The target is an addiction module antidote protein of the HigA family, from Hyphomicrobiales.

Target sequence: MRHKIPPTHPGEVLKEDFLGPMDMSANKLASHIGVPTNRITAIIRGERGVTAETALLFARAFGMSSDFWMGLQNSYDIETARDESEARISAVRKLPALNKKKAA

Starting binder: SMSPLEQLDELMEEVAALRREAEEAEDGPEERLEEIEEKEDEVAERVIALAKSAGVPVDERKIRRRMRTFPAGMRGLYAIEIVRRLLQ

In silico complex, binder last:
Amino acid sequence: MRHKIPPTHPGEVLKEDFLGPMDMSANKLASHIGVPTNRITAIIRGERGVTAETALLFARAFGMSSDFWMGLQNSYDIETARDESEARISAVRKLPALNKKKAA
Amino acid sequence: SMSPLEQLDELMEEVAALRREAEEAEDGPEERLEEIEEKEDEVAERVIALAKSAGVPVDERKIRRRMRTFPAGMRGLYAIEIVRRLLQ
């Protein structure tokens, strides 16, 4: 059985691990980084992903690497696609390598 | 002795290596990804222990539970960045 835990959206991390502990509203964050408030609320609700630009803005605001935010988004997208398209993805055969042996 | 942030930097190098390993293993056998996940779990326990020894309250159960929702390569990064935020 595939795992039963749904993949975590970056918005959940933003809400629970950043804004909540800081007692910061979506409106305050949006104002601070210069974006419309509904972009932040849509991200928190899982309706909008974190783009590269938003990841850079979050990185500056929170003093961290944008790799964290892009990693969260990439993980969500990959796991969501895997859950939705498993049979199609599994049917794809690997192309032959050019003069390369498989790693042992 | 090293500060907690300096010790996290060394653990971050381990996490970065595991992320690269997971990227390379994406189209390989699932057993390799499972090994990487196990190593990430071990790194996360070391990260949690470091936070506790530094006197930082950490919600260990939440971190462990959320890590399980991430694929190989992201589990350790999540744990270490959450702890880093709690330290500074």

All structures here were modelled, so every effect on binding is a prediction rather than a measurement.

The first mutant combined R19E and R85K. Binder R19 had formed a salt bridge with target D67, and R85 had rested against target F18. Predicted binding worsened. K85 still reached F18, but E19 lost the bridge, and placing an acid near D67 may have been costly.

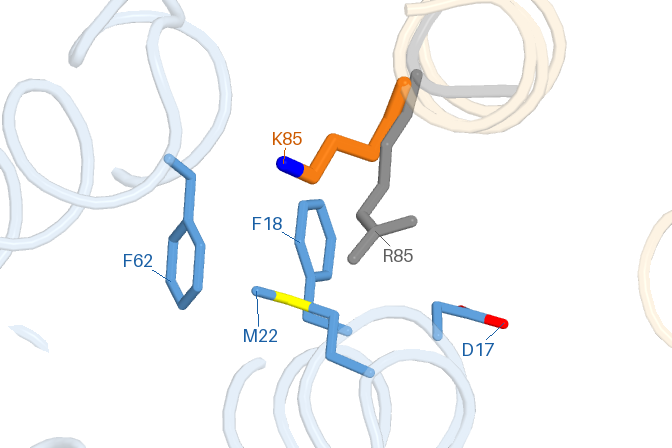
R85K beside target D17, F18, M22 and F62, with the old side chain gray, the new one orange and the target's residues blue. Each close-up shows one of several predicted models, with close polar atoms joined by dashes; the text goes by what most predictions agree on, which may be fewer bonds.

K62Q came with M74N. Binder K62 had bonded to target D17 and the backbone of E16, while M74 lay against target F68, G71 and L72. Computed affinity sank far below that of the working design, still the starting binder. Q62 hydrogen-bonded to D17 and N74 to target S75, probably poor compensation for a salt bridge and nonpolar packing.

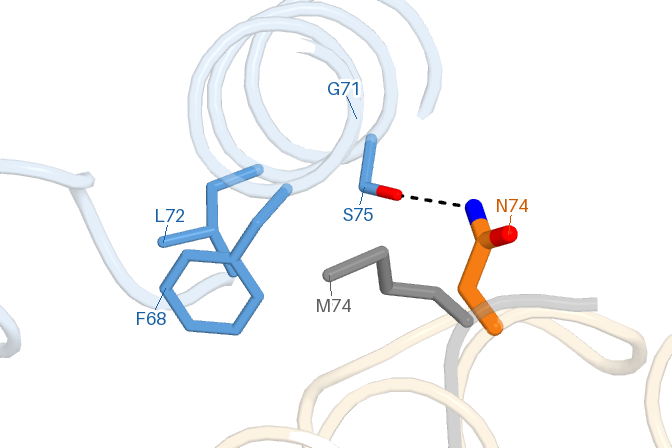
M74N with target F68, G71, L72 and S75.

R64K and I80L changed binder residues that made no lasting contact with the target. So edited, the binder was predicted to bind more strongly, and it became the working design. Neither new side chain engaged the target, so the contacts did not explain the gain.

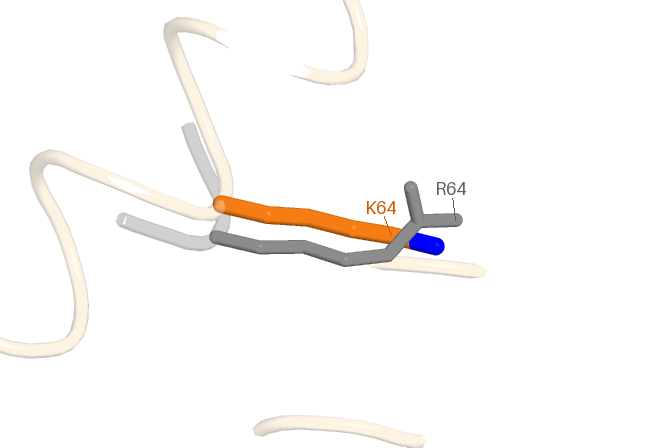
R64K, with no target residue near enough to draw.

R66Q was paired with T69F. Binder R66 had touched target T8 and formed salt bridges with E12 and E16; T69 had touched target I5 and hydrogen-bonded to T8. Adding these swaps was expected to make binding much weaker. The binder could no longer be placed reliably, perhaps because it had lost both a charge and a hydroxyl that anchored it.

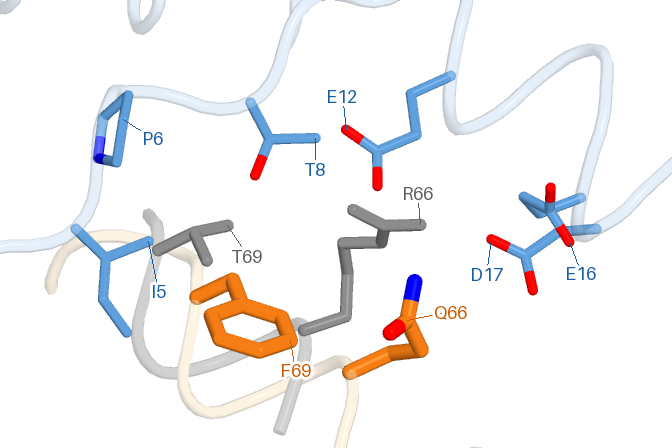
R66Q and T69F with target I5, T8, E12 and E16.

The next mutant carried F70Y and R85Q. Binder F70 had leaned on target T8 and L72, and R85 on target F18 and M22. Modelled binding deteriorated sharply against the working design. Y70 kept only L72, and Q85 merely grazed its neighbours, so looser packing at either position could have been responsible.

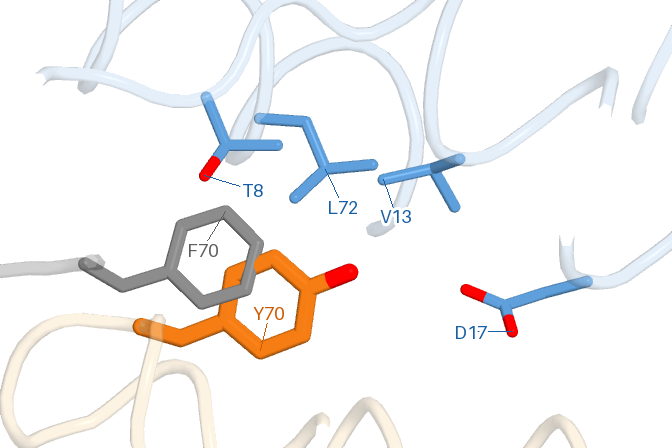
F70Y with target T8, V13, D17 and L72.

R68W and I82Y followed. Binder R68 had only brushed target I5, whereas I82 sat against target D17 and F18. The predicted verdict was weaker binding. W68 found no partner, and Y82 kept D17 but lost F18. Nearby contacts shifted both ways, suggesting that the bulky rings rearranged the fit without improving it.

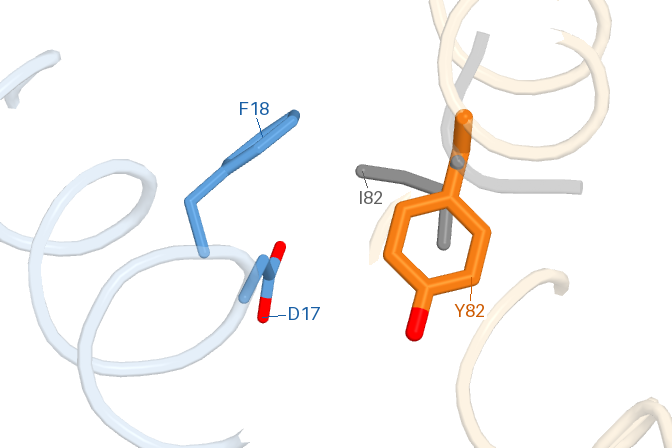
I82Y with target D17 and F18.

I82Q and R85G altered binder residues that had both touched target F18, with I82 also meeting D17 and R85 meeting M22. Predicted binding worsened greatly. Q82 retained only D17, and G85 had no side chain to offer. Uncovering the nonpolar patch at F18 and M22 was the likely cost.

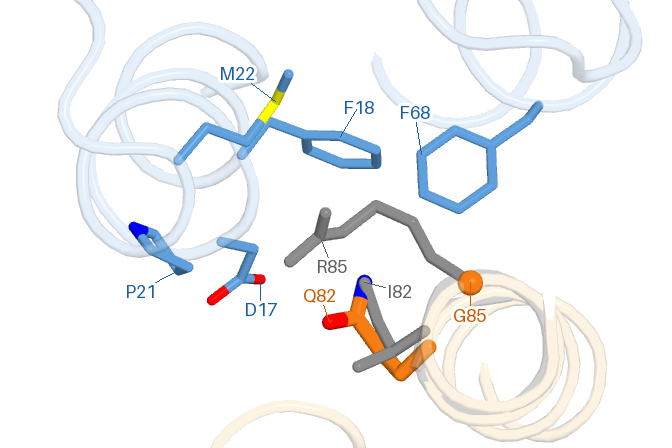
I82Q and R85G with target D17, F18 and M22.

M74Q was joined by L77E. Both original binder residues had pressed against target F68, and M74 also against G71 and L72. Computed affinity fell far below the working design's. Q74 hydrogen-bonded to target S75 and the G71 backbone, while E77 stayed against F68. As with N74, polar bonds apparently could not replace methionine's packing, though an acid beside an aromatic ring may also have hurt.

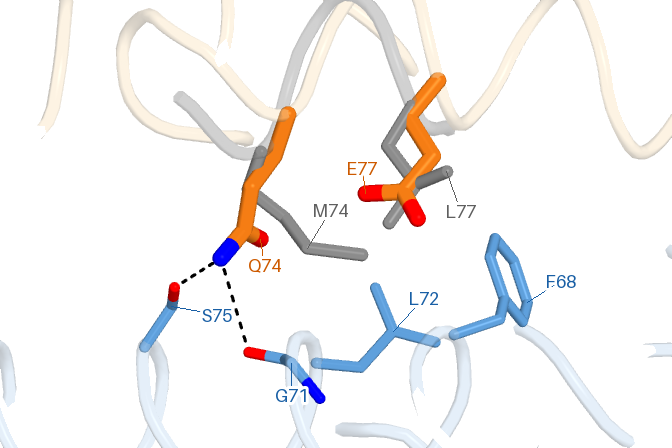
M74Q and L77E with target F68, G71, L72 and S75.

Y78H was made alone. Binder Y78 had nestled against target V13, D17 and F68 and hydrogen-bonded to D17. With this swap, the binder was predicted to hold the target far less strongly. H78 kept only F68, probably because the smaller ring could not span the site as tyrosine and its hydroxyl had.

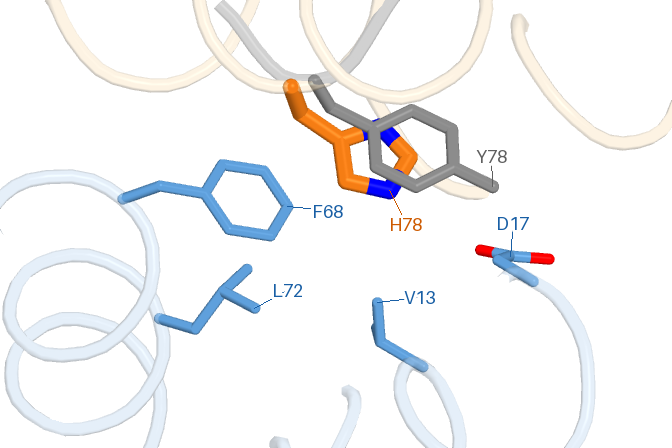
Y78H with target V13, D17, F68 and L72.

Another mutant combined R68L and F70I, replacing the binder residues that skimmed target I5 and lay against target T8 and L72, respectively. These swaps were expected to weaken binding. L68 remained peripheral, I70 made only faint contact, and binder M74 lost target F68. New backbone hydrogen bonds from binder T69 to T8 seemingly did not make up for the thinner packing.

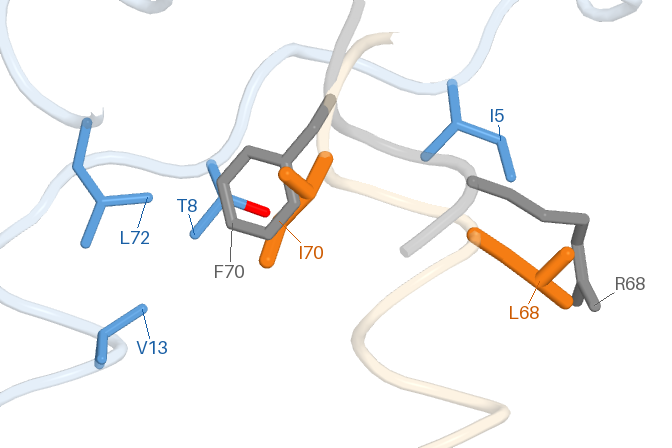
F70I and R68L with target I5, T8, V13 and L72.

P71K changed a binder loop residue that had rested on target S75. Modelled binding improved over the working design, and the swap was kept. K71 touched target S75, I78 and E79, and its backbone hydrogen-bonded to S75; binder M74 now reached S75 too. Lysine offers greater length and a backbone NH that proline lacks, and either could have helped.

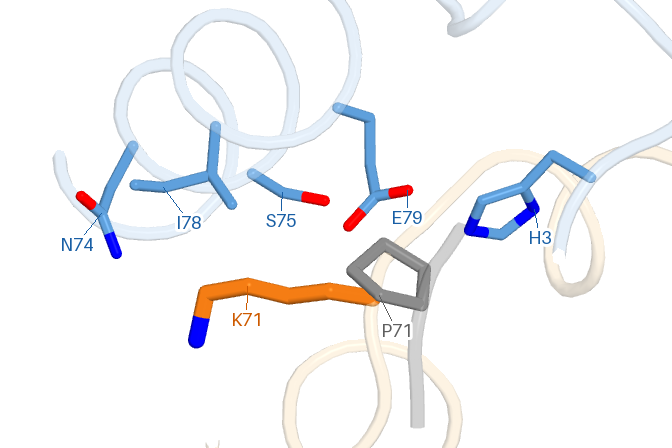
P71K with target N74, S75, I78 and E79.

K62Y and T69V came together. Binder K62 had formed a salt bridge with target D17, and T69 had touched target I5 and P7 while hydrogen-bonding to T8. The verdict was much weaker predicted binding, with no dependable docked arrangement. Valine resembles threonine but lacks its hydroxyl, and tyrosine lacks lysine's charge, so either lost polar link might have mattered.

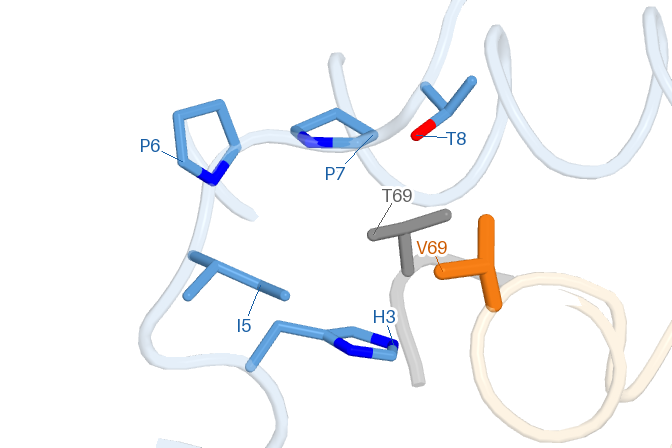
T69V, laid onto the earlier design's pose, with target I5, P6, P7 and T8.

K71V was combined with R85L. Binder K71 had contacted target S75, I78 and E79, and R85 had touched target F18. Predicted binding worsened severely, and the complex could not be modelled with confidence. Both swaps shortened a side chain and removed a positive charge, plausibly a poor match for this acid-rich surface.

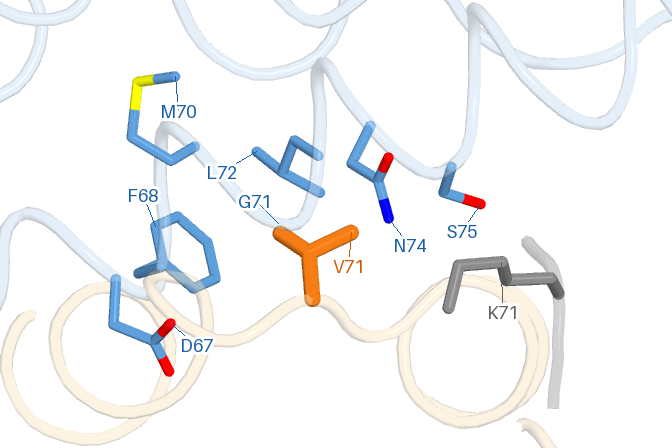
K71V, laid onto the earlier design's pose, with target G71, L72, N74 and S75.

R75H replaced a binder arginine that lay near the like charge of target R2. Computed affinity dropped far below the working design's, and the binder's placement became uncertain. The contacts did not explain this, since easing a repulsion would ordinarily help.

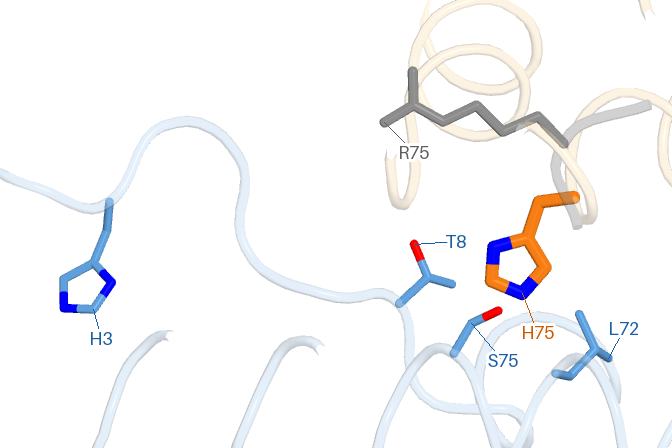
R75H with target H3, T8, L72 and S75.

E30P accompanied R66M. Binder E30 had formed a salt bridge with target R2, while R66 touched target T8 and paired with E12, E16 and D17. The mutant was predicted to bind far less strongly, and no trustworthy arrangement emerged. Methionine, like glutamine earlier, could not balance that acidic cluster, but proline may also have disrupted the binder's second helix.

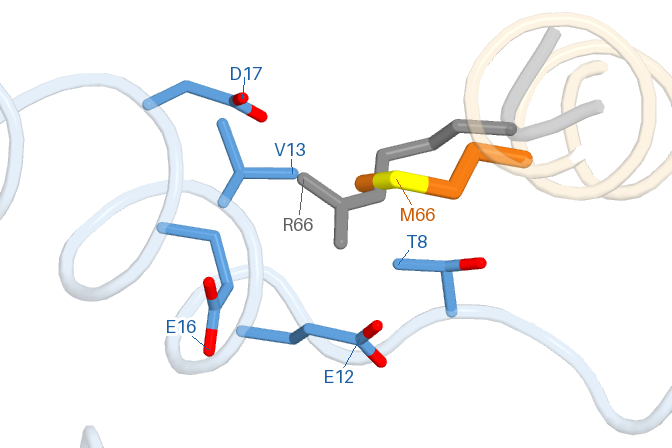
R66M with target T8, E12, V13, E16 and D17.

E30Q was paired with L77Y. Binder E30 had bridged to target R2, and L77 had lain against target F68. Adding these swaps was expected to tighten binding, and both were kept. Q30 gave up the bridge, while Y77 lay against target D67 and F68 and hydrogen-bonded to D67 and the F68 backbone. The tyrosine probably drove the gain by adding polar bonds without sacrificing packing, although it was never tried alone.

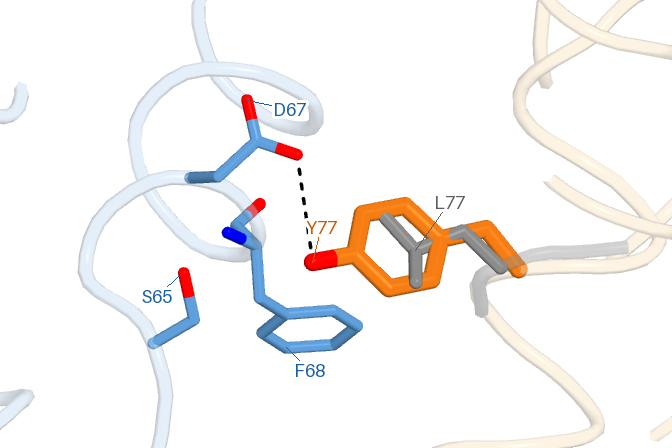
L77Y with target S65, D67 and F68.

The best design overall carried E30Q, R64K, P71K, L77Y and I80L. It was predicted to bind far better than the starting binder, through a confidently modelled interface.

Final binder: SMSPLEQLDELMEEVAALRREAEEAEDGPQERLEEIEEKEDEVAERVIALAKSAGVPVDERKIKRRMRTFKAGMRGYYALEIVRRLLQ

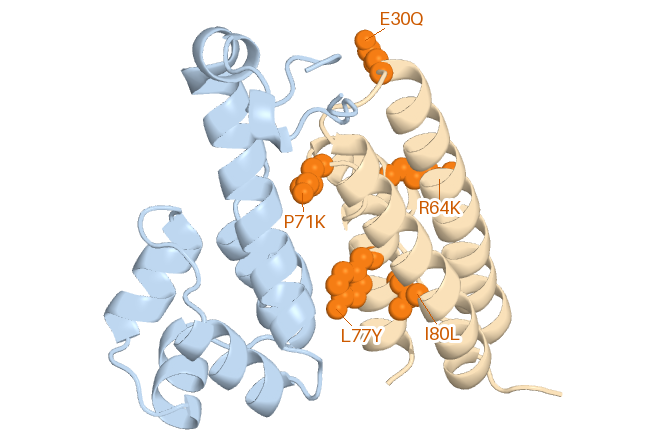
The final complex, with the target pale blue, the binder pale orange and side chains differing from the start as orange spheres.

Since most swaps came in pairs, the clearest lessons concerned binder positions 71, 75 and 78. The predictions favored lysine over proline at 71, along target S75 and E79; tyrosine over histidine at 78, reaching target V13 and D17; and, for unclear reasons, arginine over histidine at 75.

More broadly, they favored a nonpolar centre, with binder F70, M74 and I82 covering target L72, F68 and F18, and Y77 adding hydrogen bonds around target D67. Around it, they favored positive charges at binder 62 and 66 facing target E12, E16 and D17, and at 19 facing D67. Binder 69 seemed to need a small hydroxyl-bearing residue for target T8, and 85 a long arginine across target F18 and M22. The changes to avoid, by these predictions, were removing those charges, shortening side chains that span the interface, and trading nonpolar packing for hydrogen bonds.